The target is a type II toxin-antitoxin system RelE/ParE family toxin from Phenylobacterium.

Target sequence: MSWEVRRTRRAEADLVDIWIYIAADSPAAAERVILKLEAAEGRLAEFPEMAPLREDLLPGVRAWAVGDYLIFYRVEPDAVEILRILHGARDLDDLIGG

Starting antibody Fv, numbered sequentially along each chain: VH: EVQLQQSGAELVRAGSSVKMSCKASGYTFTDHFMNWVKQRPGQGLEWIGYIFPGSGGAKYNEKFKGKTTLTVDKSSSTAYMQLRSLTSEDSAVYFCARNGHYLGSEFMDYWGQGTTLTVSS VL: DIQMTQTTSSLSASLGDRVTISCRASQDTFDNLNWYQQKPDGTVSLLIYYTNKLQSGVPSRFSGSGSGTDYSLTISNLEQEDIATYFCQQEFSPPFTFGGGTKLEIK

Predicted complex (target, then binder):
Amino acid sequence: MSWEVRRTRRAEADLVDIWIYIAADSPAAAERVILKLEAAEGRLAEFPEMAPLREDLLPGVRAWAVGDYLIFYRVEPDAVEILRILHGARDLDDLIGG
Amino acid sequence: EVQLQQSGAELVRAGSSVKMSCKASGYTFTDHFMNWVKQRPGQGLEWIGYIFPGSGGAKYNEKFKGKTTLTVDKSSSTAYMQLRSLTSEDSAVYFCARNGHYLGSEFMDYWGQGTTLTVSS
Amino acid sequence: DIQMTQTTSSLSASLGDRVTISCRASQDTFDNLNWYQQKPDGTVSLLIYYTNKLQSGVPSRFSGSGSGTDYSLTISNLEQEDIATYFCQQEFSPPFTFGGGTKLEIK
């Protein structure tokens, strides 16, 4: 049984920002990165506990690296909820509401 | 010093079942997927499936669903593969292989020595 | 399912040669392409991961390249110990599939 993938509004905005940033130089490269991130989200839905907990950031939040990006998510009873998708560690304060 | 030690060669009758083991040492067993891979004589490598020991969840190649069951024993750091309803097509060398992880990519970085299964009629 | 094709099943070369082994995927693997070596005694080991990253302990004469659907393993300055069968493998999308293998022999 696999979990459903759900994105917060903030995580959806993160993906748009990633697209805009990369597509300025190459729309093809931007598409490849988005597809890679979406595939990773699917893997996390199949194995919700595969990524380590980051309790140092927020209770129950897990983080998974995909290239230069980190997918931050939480496991819900019926879904993996994608909270943020951030480039490297540049915006850790944004994750914790800073 | 990651080591995967597989159980010894098996000779079994067609129609029966077999359960082989892969004992891991030198790393945190629950942090890495364990793959199983089949190699028939003179043929290539075929992915059977993998198991995440931290949760016990497994994913199978569709070709091997119904043929195989993957399990783990966390207390002994041992992964198991059971094959059932054996036929001559199941005669092969079976490998366990641990996944490493680097920036979202995964790869089978350490392999067991293989277990030879011979199915007789 | 992503199919992996190694069109050359057997390759002969001389010591000191530069050898290139090709691998083609039926669809983009997003650089999640690995290379494995199987010695004549049956021992399998990782050589290259993520297209071009060298596994620890592997000699620098091994290198990987490619992108999208086309990938290569290159062995420069071939040595006796490099006699083996070489498999490419994608680990982007289950089922994780291997190429058919390329057996390298010394002339």

All structures and binding effects described here come from computation, not from experiment.

Heavy G54E is predicted to be strongly unfavorable for binding. In the starting design, this CDR-H2 glycine only grazes target E49, and with glutamate there the antibody has no reliable placement on the toxin. An acid beside an acid could be unwelcome, but so marginal a contact does not establish the cause. The starting design remains the current lead.

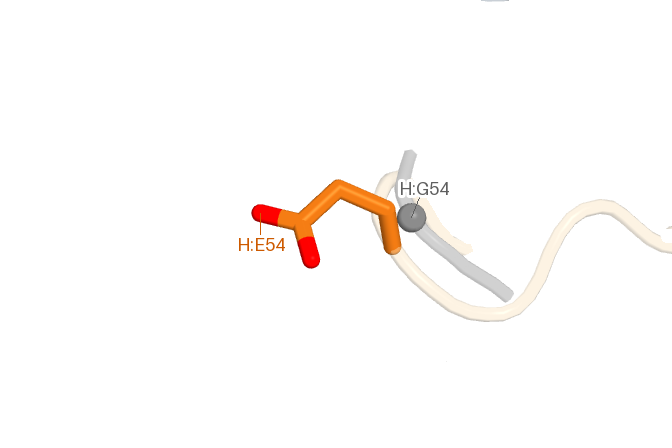
Heavy G54E laid onto the earlier pose, with the old side chain gray and the new one orange; target residues, otherwise blue, are too distant to be drawn. Dashes in these pictures mark polar contacts in a single prediction; only those that persist from model to model count as bonds in the text.

Predicted binding by the heavy L103R variant trails that of the current lead. The CDR-H3 leucine makes a main-chain hydrogen bond with the backbone of target G67. Arginine could in principle keep that bond, but the variant's pose is too uncertain to show what happens, and it is set aside.

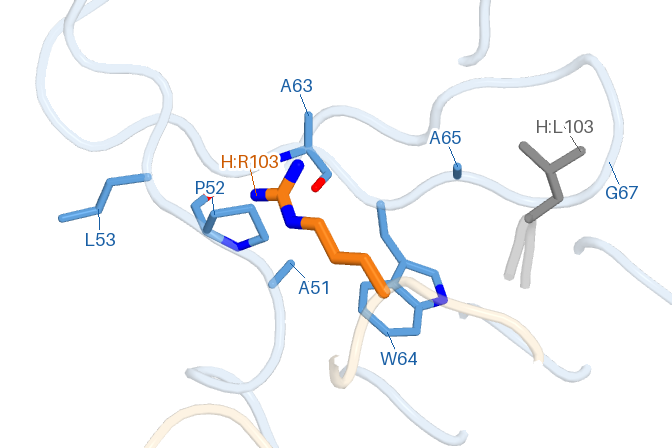
Heavy L103R laid onto the earlier pose, with target A51, P52, L53, A63, W64, A65 and G67.

With heavy F33D, the modelled complex forms far less readily. This CDR-H1 phenylalanine rests against target F47 and M50, two hydrophobic loop residues, and the aspartate variant finds no convincing pose. The change probably gives up that packing while leaving a charge where it is poorly solvated.

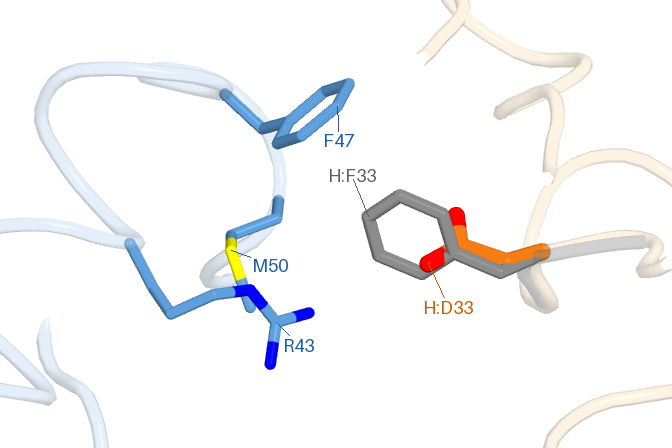
Heavy F33D laid onto the earlier pose, with target R43, F47 and M50.

In silico, the affinity of the variant combining heavy G54E/L103R with light P94W improves over the current lead. Heavy E54 only skims target E49, as the glycine did. Heavy R103 keeps the backbone bond to target G67, packs against that residue and adds a salt bridge to target D68. In CDR-L3, where the proline had no lasting contact, light W94 lies against target R43, E46 and F47.

The surroundings adjust too: light E91 and F92 gain backbone hydrogen bonds to target R43, while heavy Y50 loses its hydrogen bond to that arginine and heavy K59 its salt bridge to target E46. Since both heavy changes fare badly alone, the tryptophan may settle a pose that accommodates them, but it is not tested by itself and the credit belongs to the combination. All three changes are carried forward.

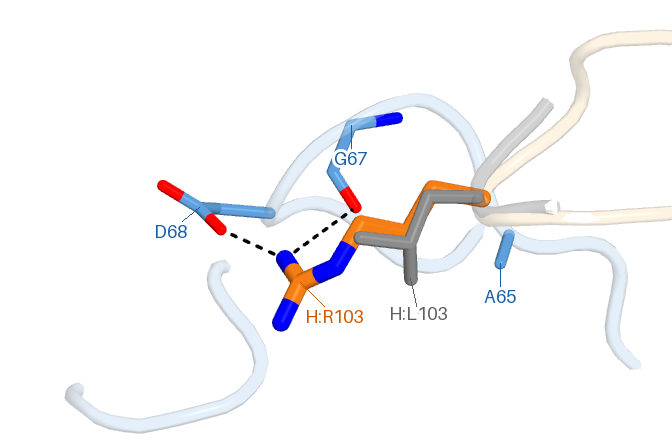
Heavy L103R, with target A65, G67 and D68.

Per the model, heavy S55N probably leaves affinity about where it is. Serine and asparagine both just brush target E49 from CDR-H2, so one small polar side chain replaces another with no new interaction. The current lead keeps its serine.

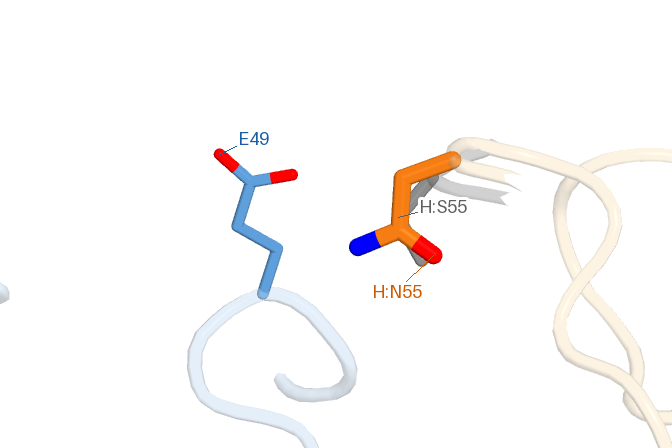
Heavy S55N, with target E49.

Heavy A58L is computed to be highly unfavorable. The CDR-H2 alanine makes only glancing contact with target F47, and with leucine the complex has no well-defined arrangement. A larger hydrophobic group might seem a natural partner for that ring, but there may be no room for it. The contacts alone do not explain a loss this large.

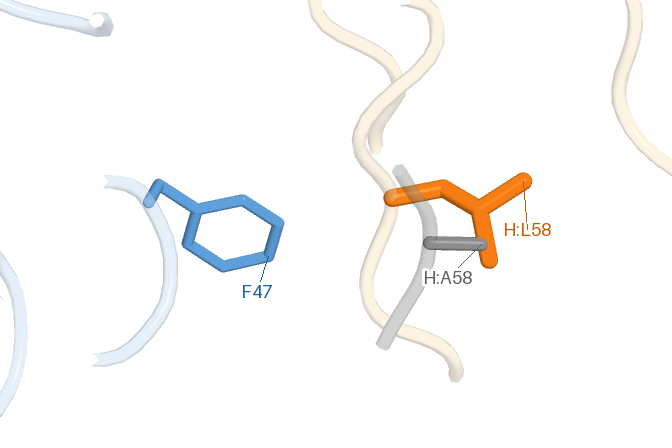
Heavy A58L, with target F47.

Modelled binding by the light F92Y variant falls short of the current lead's. Either CDR-L3 residue sits against A39 on a target helix and makes a backbone hydrogen bond to target R43, so the contacts do not account for the difference. Perhaps the added hydroxyl loses some water without finding a partner. Phenylalanine stays.

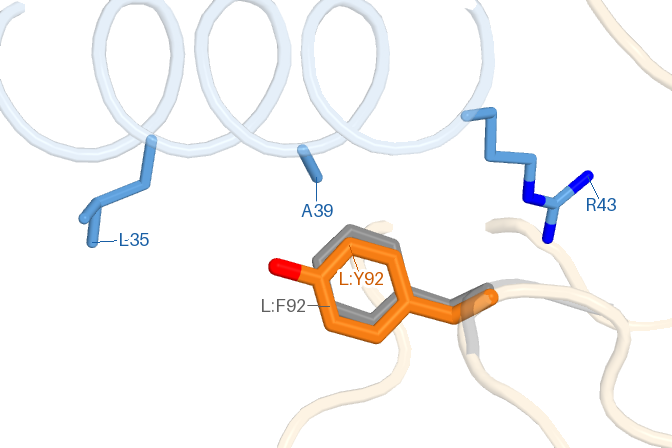
Light F92Y, with target L35, A39 and R43.

With heavy F52A and light D28S/E91L together, the complex is expected to form much less readily. In the current lead, heavy F52 in CDR-H2 covers target F47, E49 and M50, light D28 in CDR-L1 pairs with target R32, and light E91 in CDR-L3 makes a backbone hydrogen bond to target R43. The variant cannot be placed with confidence. It strips an aromatic ring and two acids from the interface at once, so no single change can be blamed, and none is kept.

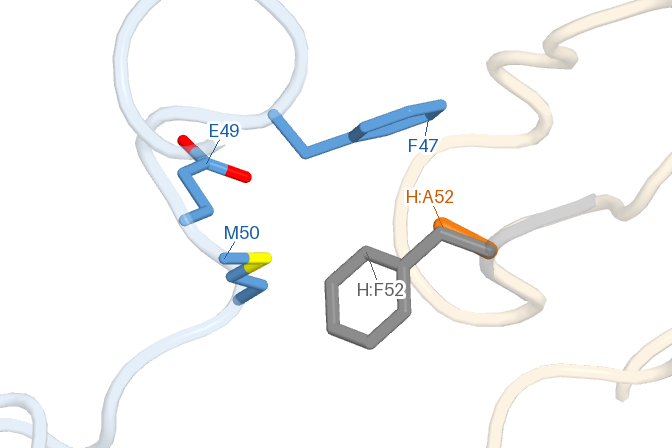
Heavy F52A laid onto the earlier pose, with target F47, E49 and M50.

The computed affinity of the heavy G104S variant declines sharply relative to the current lead. This CDR-H3 glycine bonds backbone to backbone with A65 on a target strand, and serine leaves the pose unresolved. Such pairing brings two chains very close, and it may depend here on the small size or unusual backbone angles of glycine.

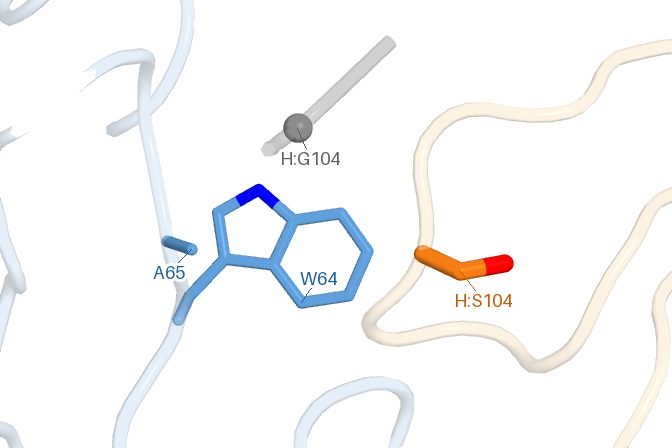
Heavy G104S laid onto the earlier pose, with target W64 and A65.

According to the model, heavy F33W probably lowers affinity a great deal. The packing of phenylalanine against target F47 and M50 gives way to an uncertain pose, even though the side chain is still aromatic. Taken with the aspartate result, this suggests a site that selects for size and shape as well as hydrophobicity.

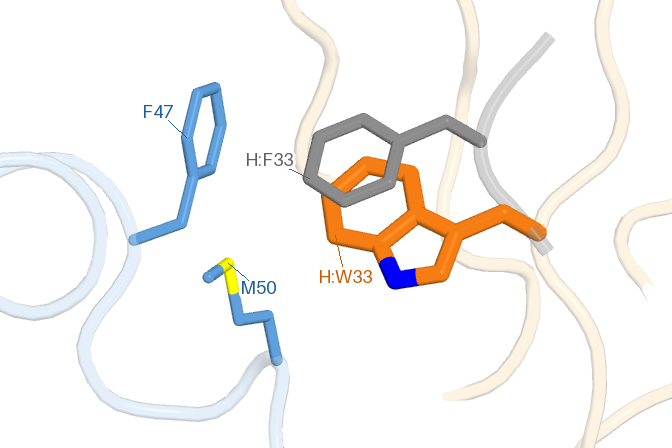
Heavy F33W, with target F47 and M50.

Light N32R is predicted to be unfavorable. The CDR-L1 asparagine scarcely reaches target K36, whereas arginine brings its positive charge close to target R43. Heavy E106 gains some packing against that same target residue, but repulsion in an already basic patch probably outweighs it. The change is dropped.

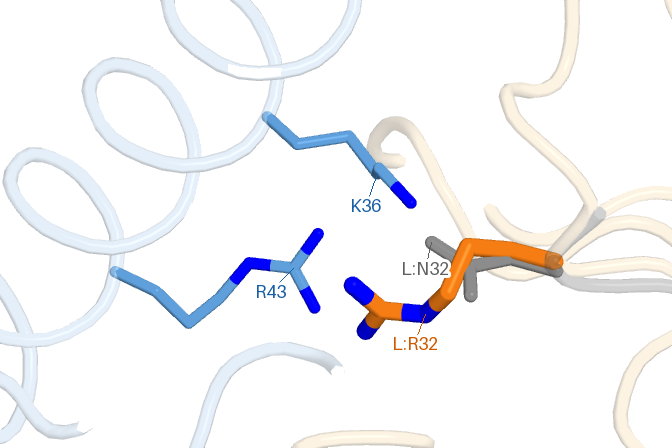
Light N32R, with target K36 and R43.

Predicted binding by the light T51A variant resembles that of the current lead. Neither residue at this CDR-L2 position holds a persistent contact with the toxin, so trimming the side chain apparently has little to act on. The threonine is retained.

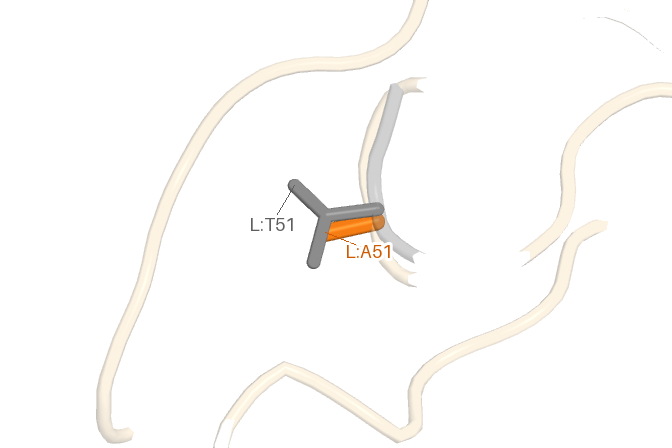
Light T51A, with no target residue near enough to be drawn.

With light F30W, the modelled complex forms far less readily. This CDR-L1 phenylalanine nestles among R32, L35 and K36 on the target helix and also makes a backbone hydrogen bond to the lysine. The tryptophan variant has no dependable pose. The leucine and the aliphatic stems of the two basic residues likely form a cradle that fits a phenyl ring better than a broader indole.

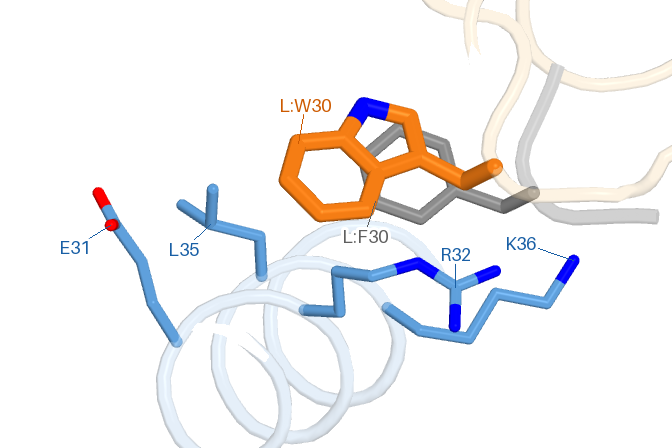
Light F30W, with target E31, R32, L35 and K36.

In silico, the light N32D variant's affinity improves over the current lead. Aspartate is nearly the same shape as asparagine, but it turns a faint contact with target K36 into a salt bridge, while light Y50 gives up its hydrogen bond to that lysine. With arginine losing and aspartate gaining at one position, charge complementarity is the likely explanation. The change joins the current lead.

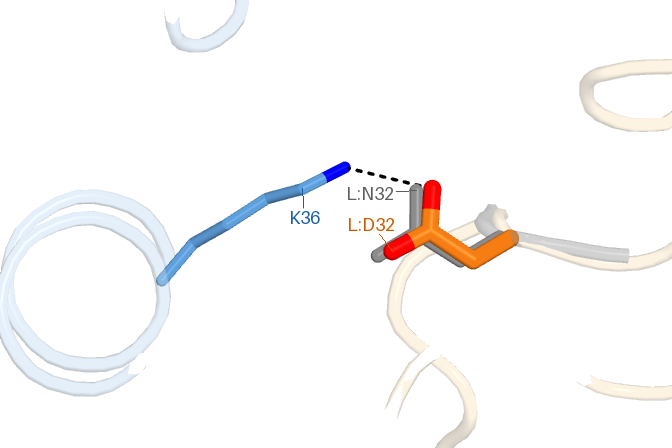
Light N32D, with target K36.

Per the model, heavy H101Q probably boosts affinity. Histidine and glutamine both lean on target W64 from CDR-H3, so the contacts offer no clear reason. The more flexible amide side chain may simply fit the indole better. This change is also carried forward.

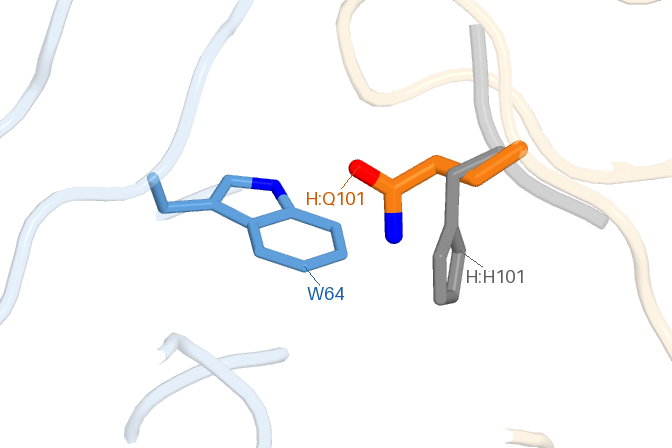
Heavy H101Q, with target W64.

Heavy F52K is computed to be strongly unfavorable. The ring's packing across target F47, E49 and M50 is exchanged for a hydrogen bond to the backbone of target E49, and the lysine's charge ends up near target R62. The pose shifts, and heavy K59 no longer rests on target F47. Lost hydrophobic contact and charge repulsion probably cost much more than the new bond returns, and the phenylalanine stays.

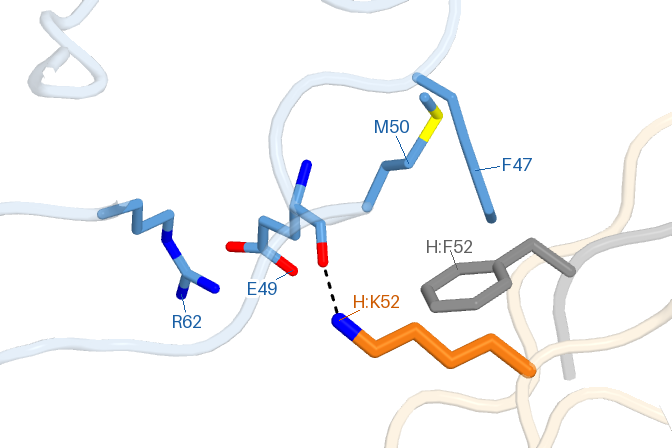
Heavy F52K, with target F47, E49, M50 and R62.

The best design overall carries heavy G54E/H101Q/L103R and light N32D/P94W. It is predicted to bind far better than the starting antibody, and its interface is modelled with confidence.

Its sequence: VH: EVQLQQSGAELVRAGSSVKMSCKASGYTFTDHFMNWVKQRPGQGLEWIGYIFPESGGAKYNEKFKGKTTLTVDKSSSTAYMQLRSLTSEDSAVYFCARNGQYRGSEFMDYWGQGTTLTVSS VL: DIQMTQTTSSLSASLGDRVTISCRASQDTFDDLNWYQQKPDGTVSLLIYYTNKLQSGVPSRFSGSGSGTDYSLTISNLEQEDIATYFCQQEFSWPFTFGGGTKLEIK

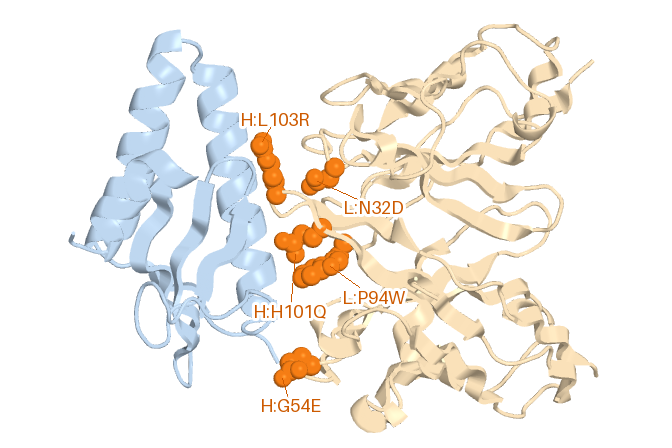
The whole final complex, with the target pale blue, the binder pale orange and the side chains that differ from the start shown as orange spheres.

Against this toxin, the predictions favor closely fitted aromatic rings flanked by complementary charges. The target's F47 and M50 loop is best met by phenylalanines at heavy 33 and 52, with heavy Y50, heavy K59 and light W94 also gathered around target F47. Along the target helix, phenylalanine is preferred at light 30 and 92. The basic residues there call for acids: light D28 and D31 for target R32, light D32 for target K36, and heavy E106 for target R43. In CDR-H3, heavy Q101 suits target W64, and heavy R103 engages target G67 and D68, although that arginine is favored only in combination with heavy E54 and light W94.

The predictions argue against enlarging the rings at heavy 33, light 30 or light 92, trading heavy F33 or F52 for a charged residue, and adding bulk at heavy A58 or G104. They also favor keeping new positive charge away from target R43 and R62.